The target was a thioredoxin-dependent peroxiredoxin from Flavobacteriia.

Target sequence: MKIGDICPEFEGINQFNQSIRSKELIRKKYLVIFFYPKDFTPGCTVEVCGFRDNYEQLKALNCEVIGISADSVSRHHSFSQKYNLNYHLLSDSKKEIRKMFKVPTHLFGIIPGRVTYVIDLEGKICGINNSLSDAHSHIKFAINSVKN

Starting minibinder sequence: QPYYESEDGAKEILRILRKLRKQKITTPEGIRKFLKENGYPDDEAFVYILAELQDPEYYKELEKMFQ

A model of the two together, with the target as the first chain:
Amino acid sequence: MKIGDICPEFEGINQFNQSIRSKELIRKKYLVIFFYPKDFTPGCTVEVCGFRDNYEQLKALNCEVIGISADSVSRHHSFSQKYNLNYHLLSDSKKEIRKMFKVPTHLFGIIPGRVTYVIDLEGKICGINNSLSDAHSHIKFAINSVKN
Amino acid sequence: QPYYESEDGAKEILRILRKLRKQKITTPEGIRKFLKENGYPDDEAFVYILAELQDPEYYKELEKMFQ
Repeated sequence: MKIGDICPEFEGINQFNQSIRSKELIRKKYLVIFFYPKDFTPGCTVEVCGFRDNYEQLKALNCEVIGISADSVSRHHSFSQKYNLNYHLLSDSKKEIRKMFKVPTHLFGIIPGRVTYVIDLEGKICGINNSLSDAHSHIKFAINSVKN
Repeated sequence: QPYYESEDGAKEILRILRKLRKQKITTPEGIRKFLKENGYPDDEAFVYILAELQDPEYYKELEKMFQ
């Protein structure tokens, strides 16, 4: 995926068993869609807590936040309860959403990539941050992309 | 490409992970200390790669590569 590409239409089940459809959000809000490897790992925990701590700021900018990993709905629920997460976590157990976005992997496919996409009010990708190691950079990038 | 993304790098990662697991070191802070004390690279990218690979499924897949 590259800047200017149309955001793929996707659908997933969040941590509360609710269906979340991107077409109900696209062109109505900015979207921050962040892909991360796995619930409860240290890098992912830093990332989800960082988005939690900045969610009110992003909401005030007319932005919705969606986290995506291959974890089950029940594991997402446990993760969100433990860290008091206040946005949607979508279960991508078959990695179909990751494939739509062409999210890269690391170490010969072992570690799913950590990539944040920002979608503007025209439904286009306006920001891409790809960093497995710097979980904090994804939050800073998302805020800056929505403001500018 | 980062040095640890190569086949030789992945082998070295596996050796380091085995030592970390034997000593029950799992946190980024513990990993950073271990790397520094043992003369390994201790840049944050490497620390967090090793932290992610503490996951049993990722570790198992890495082991399979070298069987």

All structures and effects on binding were predicted by computer, not measured.

Trial 1 changed the binder's serine 6 to glutamate, and the variant was predicted to bind more weakly than the starting design, the initial reference. Ser6, in a loop, had only grazed target Phe108. A larger, charged side chain may have suited that aromatic neighbor poorly, but the variant could not be placed reliably enough to tell.

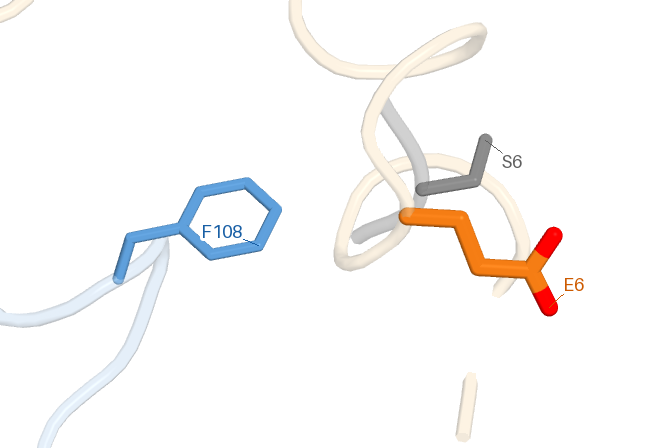
Serine 6 to glutamate near Phe108, with the old side chain gray, the new one orange and target residues blue. Only one of the repeated predictions is pictured each time, with dashes for its possible hydrogen bonds; only those that persist from model to model count as bonds in the text.

In trial 2, glutamate 5 to lysine gave weaker predicted binding. From the same loop, Glu5 had rested against target His106 and hydrogen-bonded to it and to the Leu107 backbone. Lys5 held no lasting contact, probably because its ammonium group could not accept hydrogen bonds as the carboxylate had.

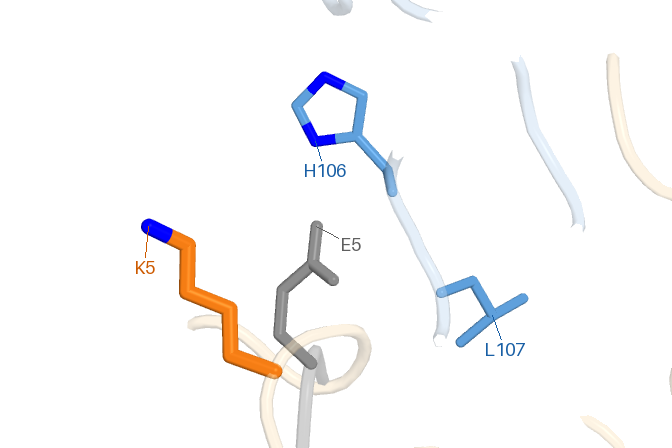
Glutamate 5 to lysine, with target His106 and Leu107.

Trial 3 combined serine 6 to threonine, aspartate 55 to glutamate and glutamate 57 to leucine, and was predicted to bind more weakly. Asp55, in a loop, and Glu57, in helix 4, had both formed salt bridges with target Lys38. Glu55 still lay against the lysine but lost the bridge, and Leu57 made no steady contact. Since Thr6 brushed Phe108 much as serine had, the lost charge pairs were the likelier cause.

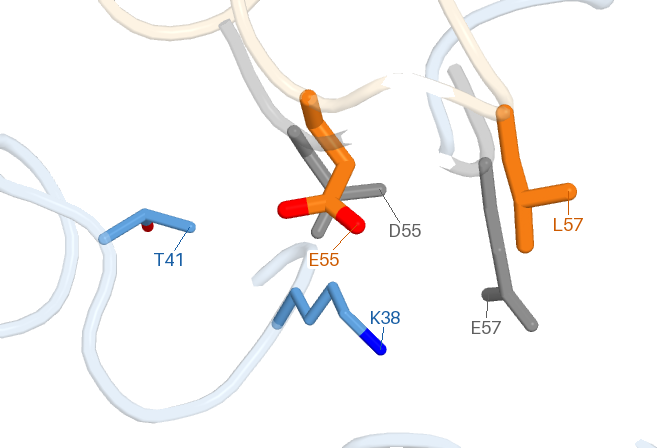
Aspartate 55 to glutamate and glutamate 57 to leucine, with target Lys38 and Thr41.

Trial 4 made threonine 27 to glutamate and tyrosine 58 to phenylalanine. The pair was predicted to bind more tightly and became the reference. In helix 4, Tyr58 had hydrogen-bonded to the target's Pro37 backbone and packed against Lys38, Ile110 and Pro112. Phe58 gave up the bond and Ile110 but settled against Pro37, Lys38 and Pro112, suggesting that a plain ring suited their hydrocarbon surfaces. Loop residue Glu27 lightly touched target Pro42, while Glu5 lost its bond to His106. Neither substitution was tested alone.

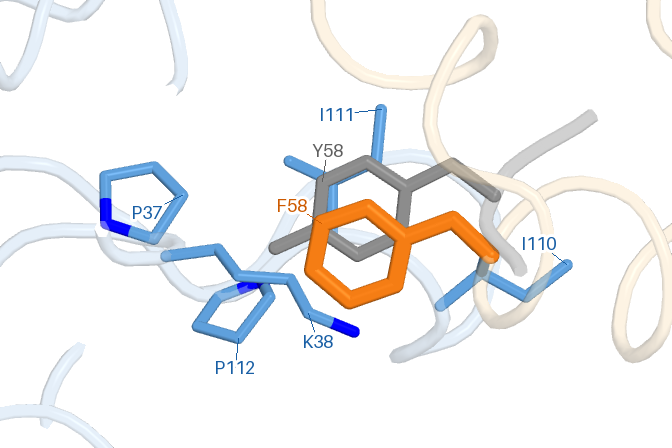
Tyrosine 58 to phenylalanine, with target Pro37, Lys38, Ile110, Ile111 and Pro112.

Tighter binding was predicted in trial 5 for alanine 45 to glycine, glutamate 52 to aspartate and methionine 65 to arginine, and all three were carried forward. In helix 3, the shorter Asp52 kept the salt bridge to target Arg114, gave up packing with Pro37 and Ile111, and hydrogen-bonded to the Gly43 backbone instead of Thr41. Gly45 only skimmed target Ser133. Arg65, in helix 4, lay against Phe108 as methionine had and added a bond to its backbone. The binder's Tyr48 also shifted onto Pro42 and Val46, and Glu5 regained its His106 bond. The gain could not be assigned to one substitution.

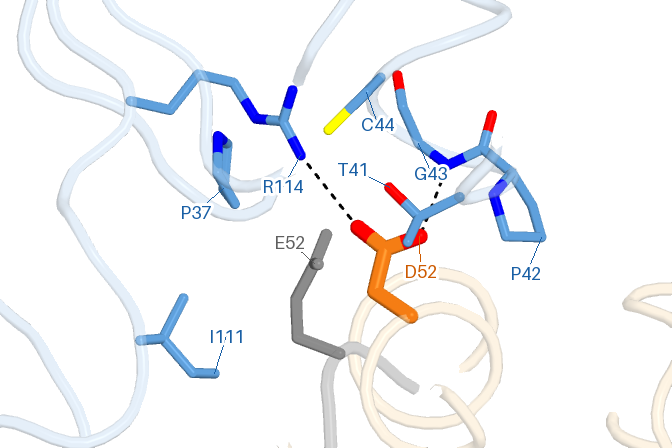
Glutamate 52 to aspartate, with target Pro37, Thr41, Pro42, Gly43, Cys44, Ile111 and Arg114.

Trial 6 introduced glutamate 5 to tryptophan, aspartate 55 to serine and arginine 65 to isoleucine, and was predicted to bind far more weakly. No dependable model of the complex emerged. The replaced side chains had made polar contacts with target His106, Lys38 and the Phe108 backbone, respectively, so three separate anchors may have failed together.

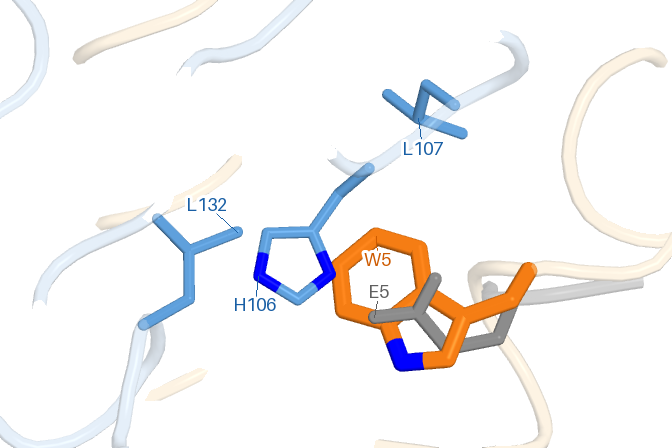
Glutamate 5 to tryptophan, with target His106, Leu107 and Leu132.

With aspartate 52 to arginine alone, in trial 7, predicted binding was much weaker. Arg52 hydrogen-bonded to target Thr41 and lay against Ile111, but it put a positive charge beside Arg114, where the salt bridge had been. The binder shifted, and its Tyr48 left Pro42 and Val46. Charge repulsion and added bulk were plausible causes.

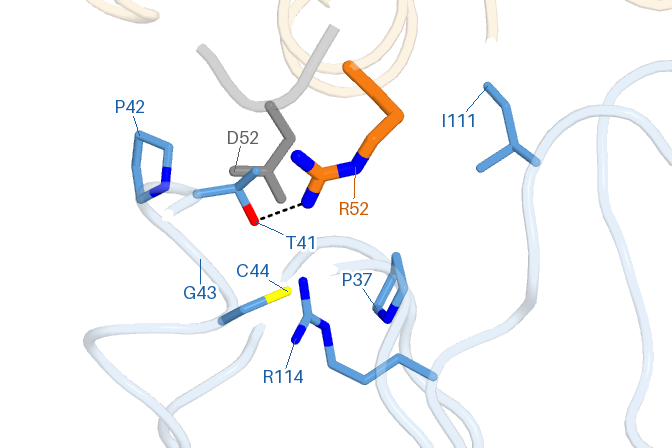
Aspartate 52 to arginine, with target Thr41, Gly43, Ile111, Arg114 and their neighbors.

Trial 8, isoleucine 49 to leucine, was predicted to bind more weakly. From helix 3, Ile49 had packed against target Leu132 and Ser133, whereas Leu49 reached only Leu132. A new contact between binder Phe58 and Ile111 did not compensate. The two side chains were equal in size, so the position of the branch appeared to matter.

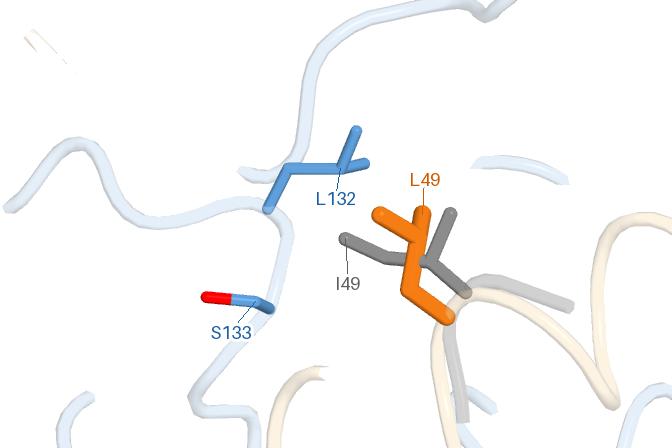
Isoleucine 49 to leucine, with target Leu132 and Ser133.

Alanine 51 to glycine and phenylalanine 66 to methionine, paired in trial 9, weakened predicted binding. Ala51 in helix 3 had sat against target Pro42, and Phe66 in helix 4 against Phe108. Both contacts dwindled to a light touch. Losing the methyl group or the ring could have cost nonpolar packing, and glycine may also have loosened the helix.

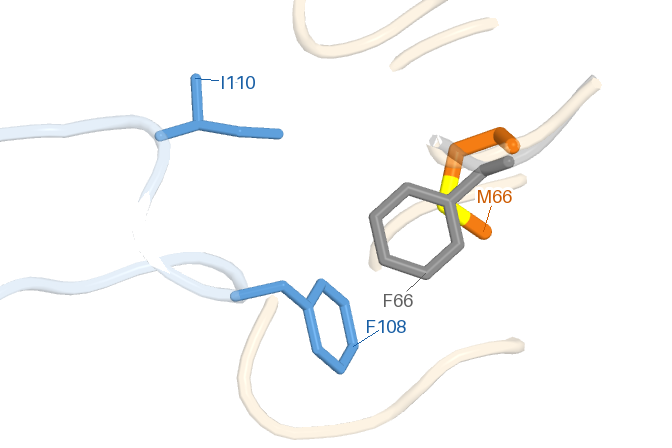
Phenylalanine 66 to methionine, with target Phe108 and Ile110.

Trial 10 tested glutamate 5 to aspartate with phenylalanine 58 to glutamine. It was predicted to bind about as tightly as the reference, which stayed in place. Asp5 kept the His106 contacts and added a hydrogen bond to the target's Leu107 backbone, while binder Tyr4 came to rest on both residues. The polar Gln58 merely brushed the Pro37, Lys38 and Pro112 patch that the ring had covered. A gain and a loss may have cancelled.

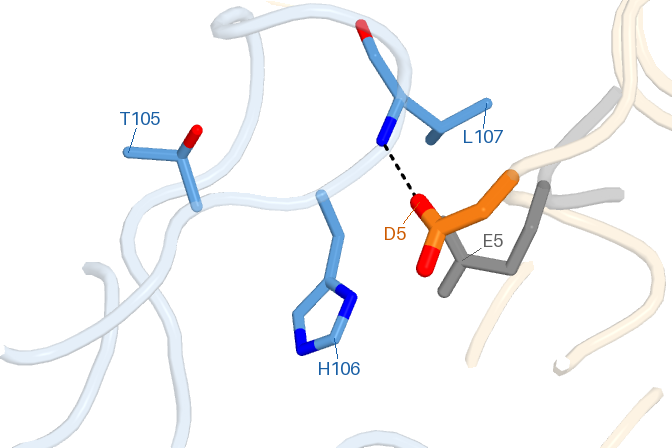
Glutamate 5 to aspartate, with target Thr105, His106 and Leu107.

In trial 11, serine 6 to tyrosine, phenylalanine 58 to valine and arginine 65 to valine were together predicted to bind far more weakly. The binding arrangement was too uncertain to read. Valine lacked both the broad ring that had covered target Pro37 and Pro112 and the group that had bonded to the Phe108 backbone. It also favors helices poorly, so two in helix 4 may have added to the loss.

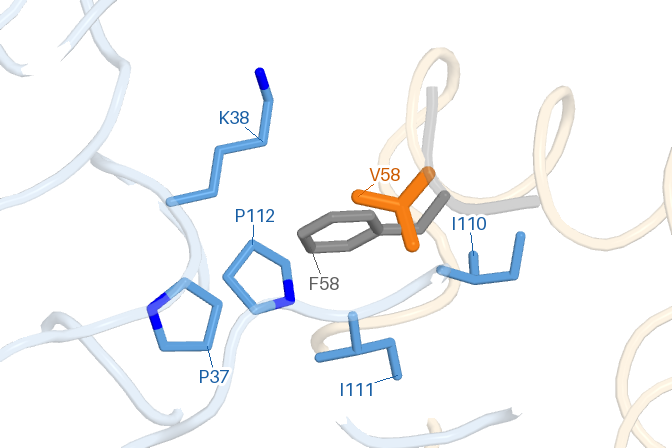
Phenylalanine 58 to valine, with target Pro37, Lys38, Ile110, Ile111 and Pro112.

Trial 12 made tyrosine 4 to phenylalanine and glutamate 5 to valine, and predicted binding fell sharply. Tyr4 had lightly touched target Leu107, Leu132 and Ser133, and Phe4 retained only Leu107. Val5 lost His106 altogether and just grazed Phe108. This fitted a need for a hydrogen-bond acceptor at position 5, though the missing tyrosine hydroxyl could also have contributed.

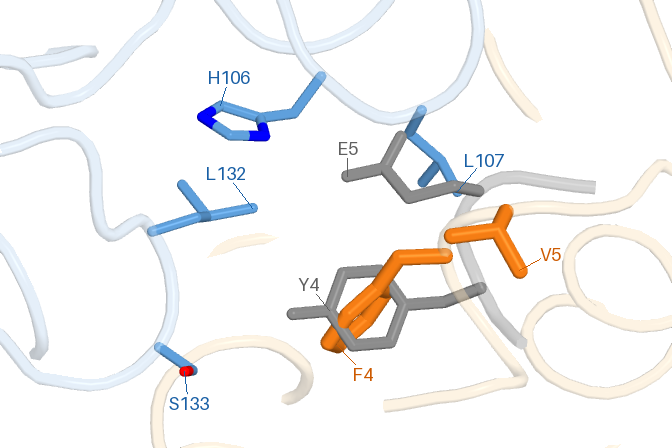
Glutamate 5 to valine and tyrosine 4 to phenylalanine, with target His106, Leu107, Leu132 and Ser133.

For proline 28 to alanine and tyrosine 48 to phenylalanine, in trial 13, the prediction was weaker binding. Ala28, in helix 2, lost proline's faint touch on target Pro42, while Phe48 packed against Pro42 and Val46 just as tyrosine had. Such small contact changes did not clearly explain the result.

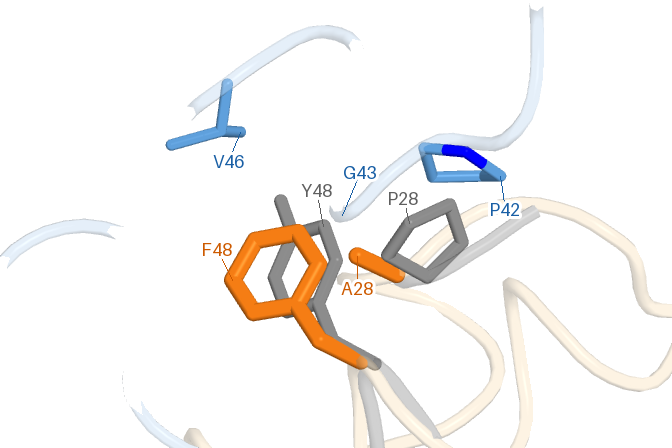
Tyrosine 48 to phenylalanine and proline 28 to alanine, with target Pro42, Gly43 and Val46.

Trial 14 joined alanine 10 to glycine with phenylalanine 66 to isoleucine and was predicted to bind much more weakly. Ile66 no longer reached target Phe108, and Gly10, in helix 1, lost alanine's slight contact with it. Binder Leu53 also came off Leu107, although Tyr4 gained a backbone hydrogen bond there. As in trial 9, the loss of the ring at 66 came with a new helical glycine, so either could have been responsible.

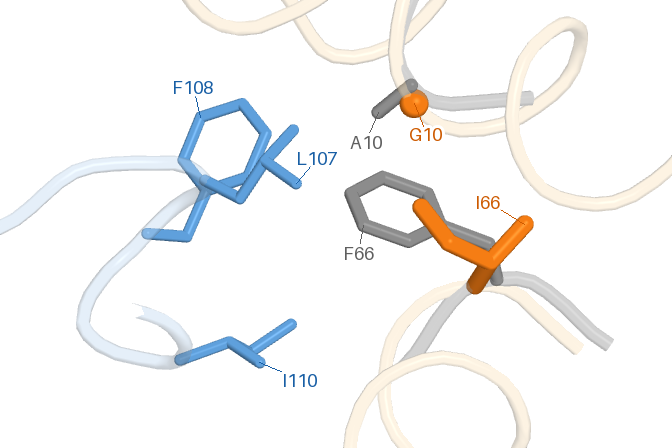
Alanine 10 to glycine and phenylalanine 66 to isoleucine, with target Leu107, Phe108 and Ile110.

Trial 15 took glutamate 5 to aspartate by itself. It was predicted to bind more tightly and became the reference. Asp5 again bonded to target His106 and the Leu107 backbone, with binder Tyr4 packing against both. The shorter acid probably drew the loop closer while preserving the carboxylate. The result also implied that Gln58 had offset this gain in trial 10.

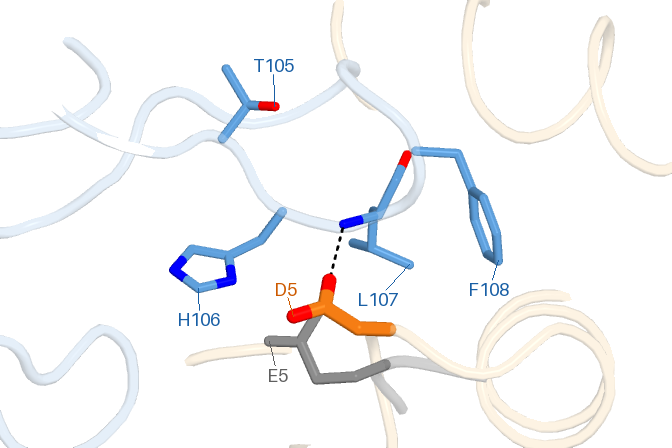
Glutamate 5 to aspartate, with target Thr105, His106, Leu107 and Phe108.

Glycine 45 to aspartate, in trial 16, was predicted to bind far more weakly. Where glycine had scarcely met target Ser133, Asp45 hydrogen-bonded to both its side chain and its backbone. However, binder Tyr4 lost its packing against His106, Leu107 and Leu132. Making room for the acid may have displaced that loop, at a cost greater than the new bonds repaid.

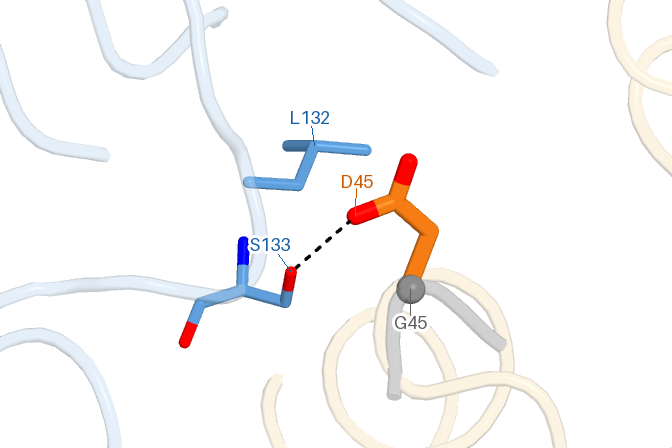
Glycine 45 to aspartate, with target Leu132 and Ser133 and the old binder laid onto the new pose.

Trial 17 combined tyrosine 4 to tryptophan, tyrosine 48 to threonine and phenylalanine 66 to tyrosine, and much weaker binding was predicted. Trp4 kept target Leu107 and Leu132 but lost His106. The small Thr48 gave up Pro42 and Val46 and only skimmed Gly43 and Ser133, while Tyr66 moved from Phe108 to Ile110. Each substitution disturbed an aromatic contact, and their shares of the loss could not be separated.

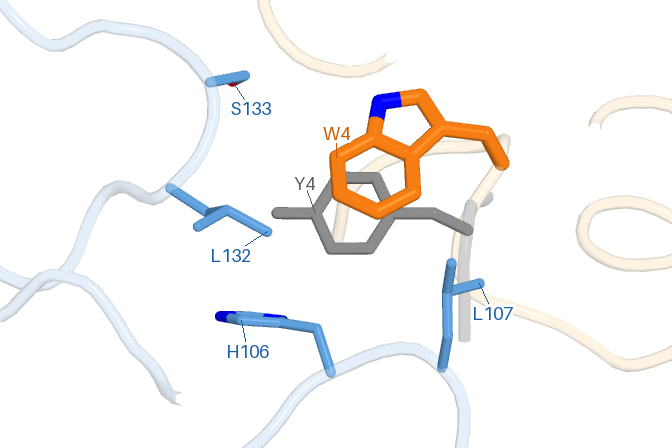
Tyrosine 4 to tryptophan, with target His106, Leu107, Leu132 and Ser133.

The best design was the reference from trial 15, which was confidently modelled and predicted to bind far more tightly than the start. It carried Asp5, Glu27, Gly45, Asp52, Phe58 and Arg65.

Final sequence: QPYYDSEDGAKEILRILRKLRKQKITEPEGIRKFLKENGYPDDEGFVYILADLQDPEFYKELEKRFQ

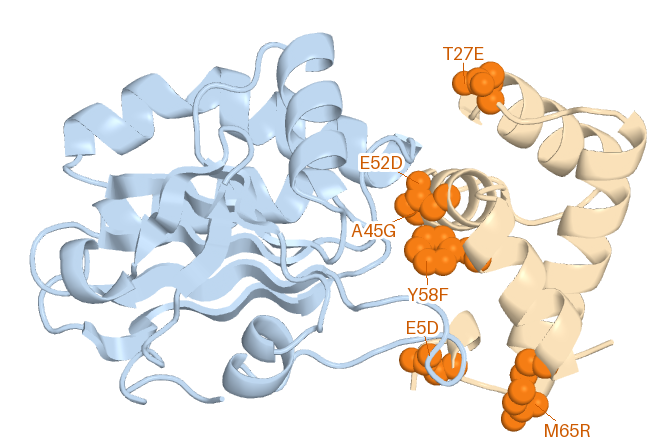
The final complex, with the target pale blue, the binder pale orange and side chains that differ from the start as orange spheres.

The predictions favored acids at three sites on this target: binder Asp5 at His106 and the Leu107 backbone, Asp52 at Arg114 and the Gly43 backbone, and Asp55 with Glu57 at Lys38. Aspartate's advantage over glutamate was isolated only at position 5.

Around these, the favored design placed binder rings on largely nonpolar patches: Tyr4 on His106, Leu107 and Leu132, Tyr48 on Pro42 and Val46, Phe58 on Pro37, Lys38 and Pro112, and Phe66 on Phe108. Aliphatic binder residues filled in, with Ile49 against Leu132 and Ser133, Ala51 against Pro42, Leu53 against Leu107 and Ile111, and Leu62 against Ile110. Arg65 was retained, but its contact with Phe108 was not steady in the final model.

The predictions disfavored positive charge at binder positions 5 and 52, glutamate at 6, leucine at 49, and aspartate in place of the small residue at 45, despite its extra hydrogen bonds. They also argued against giving up the Lys38 salt bridges or the rings at 48, 58 and 66, though that evidence came from combined substitutions.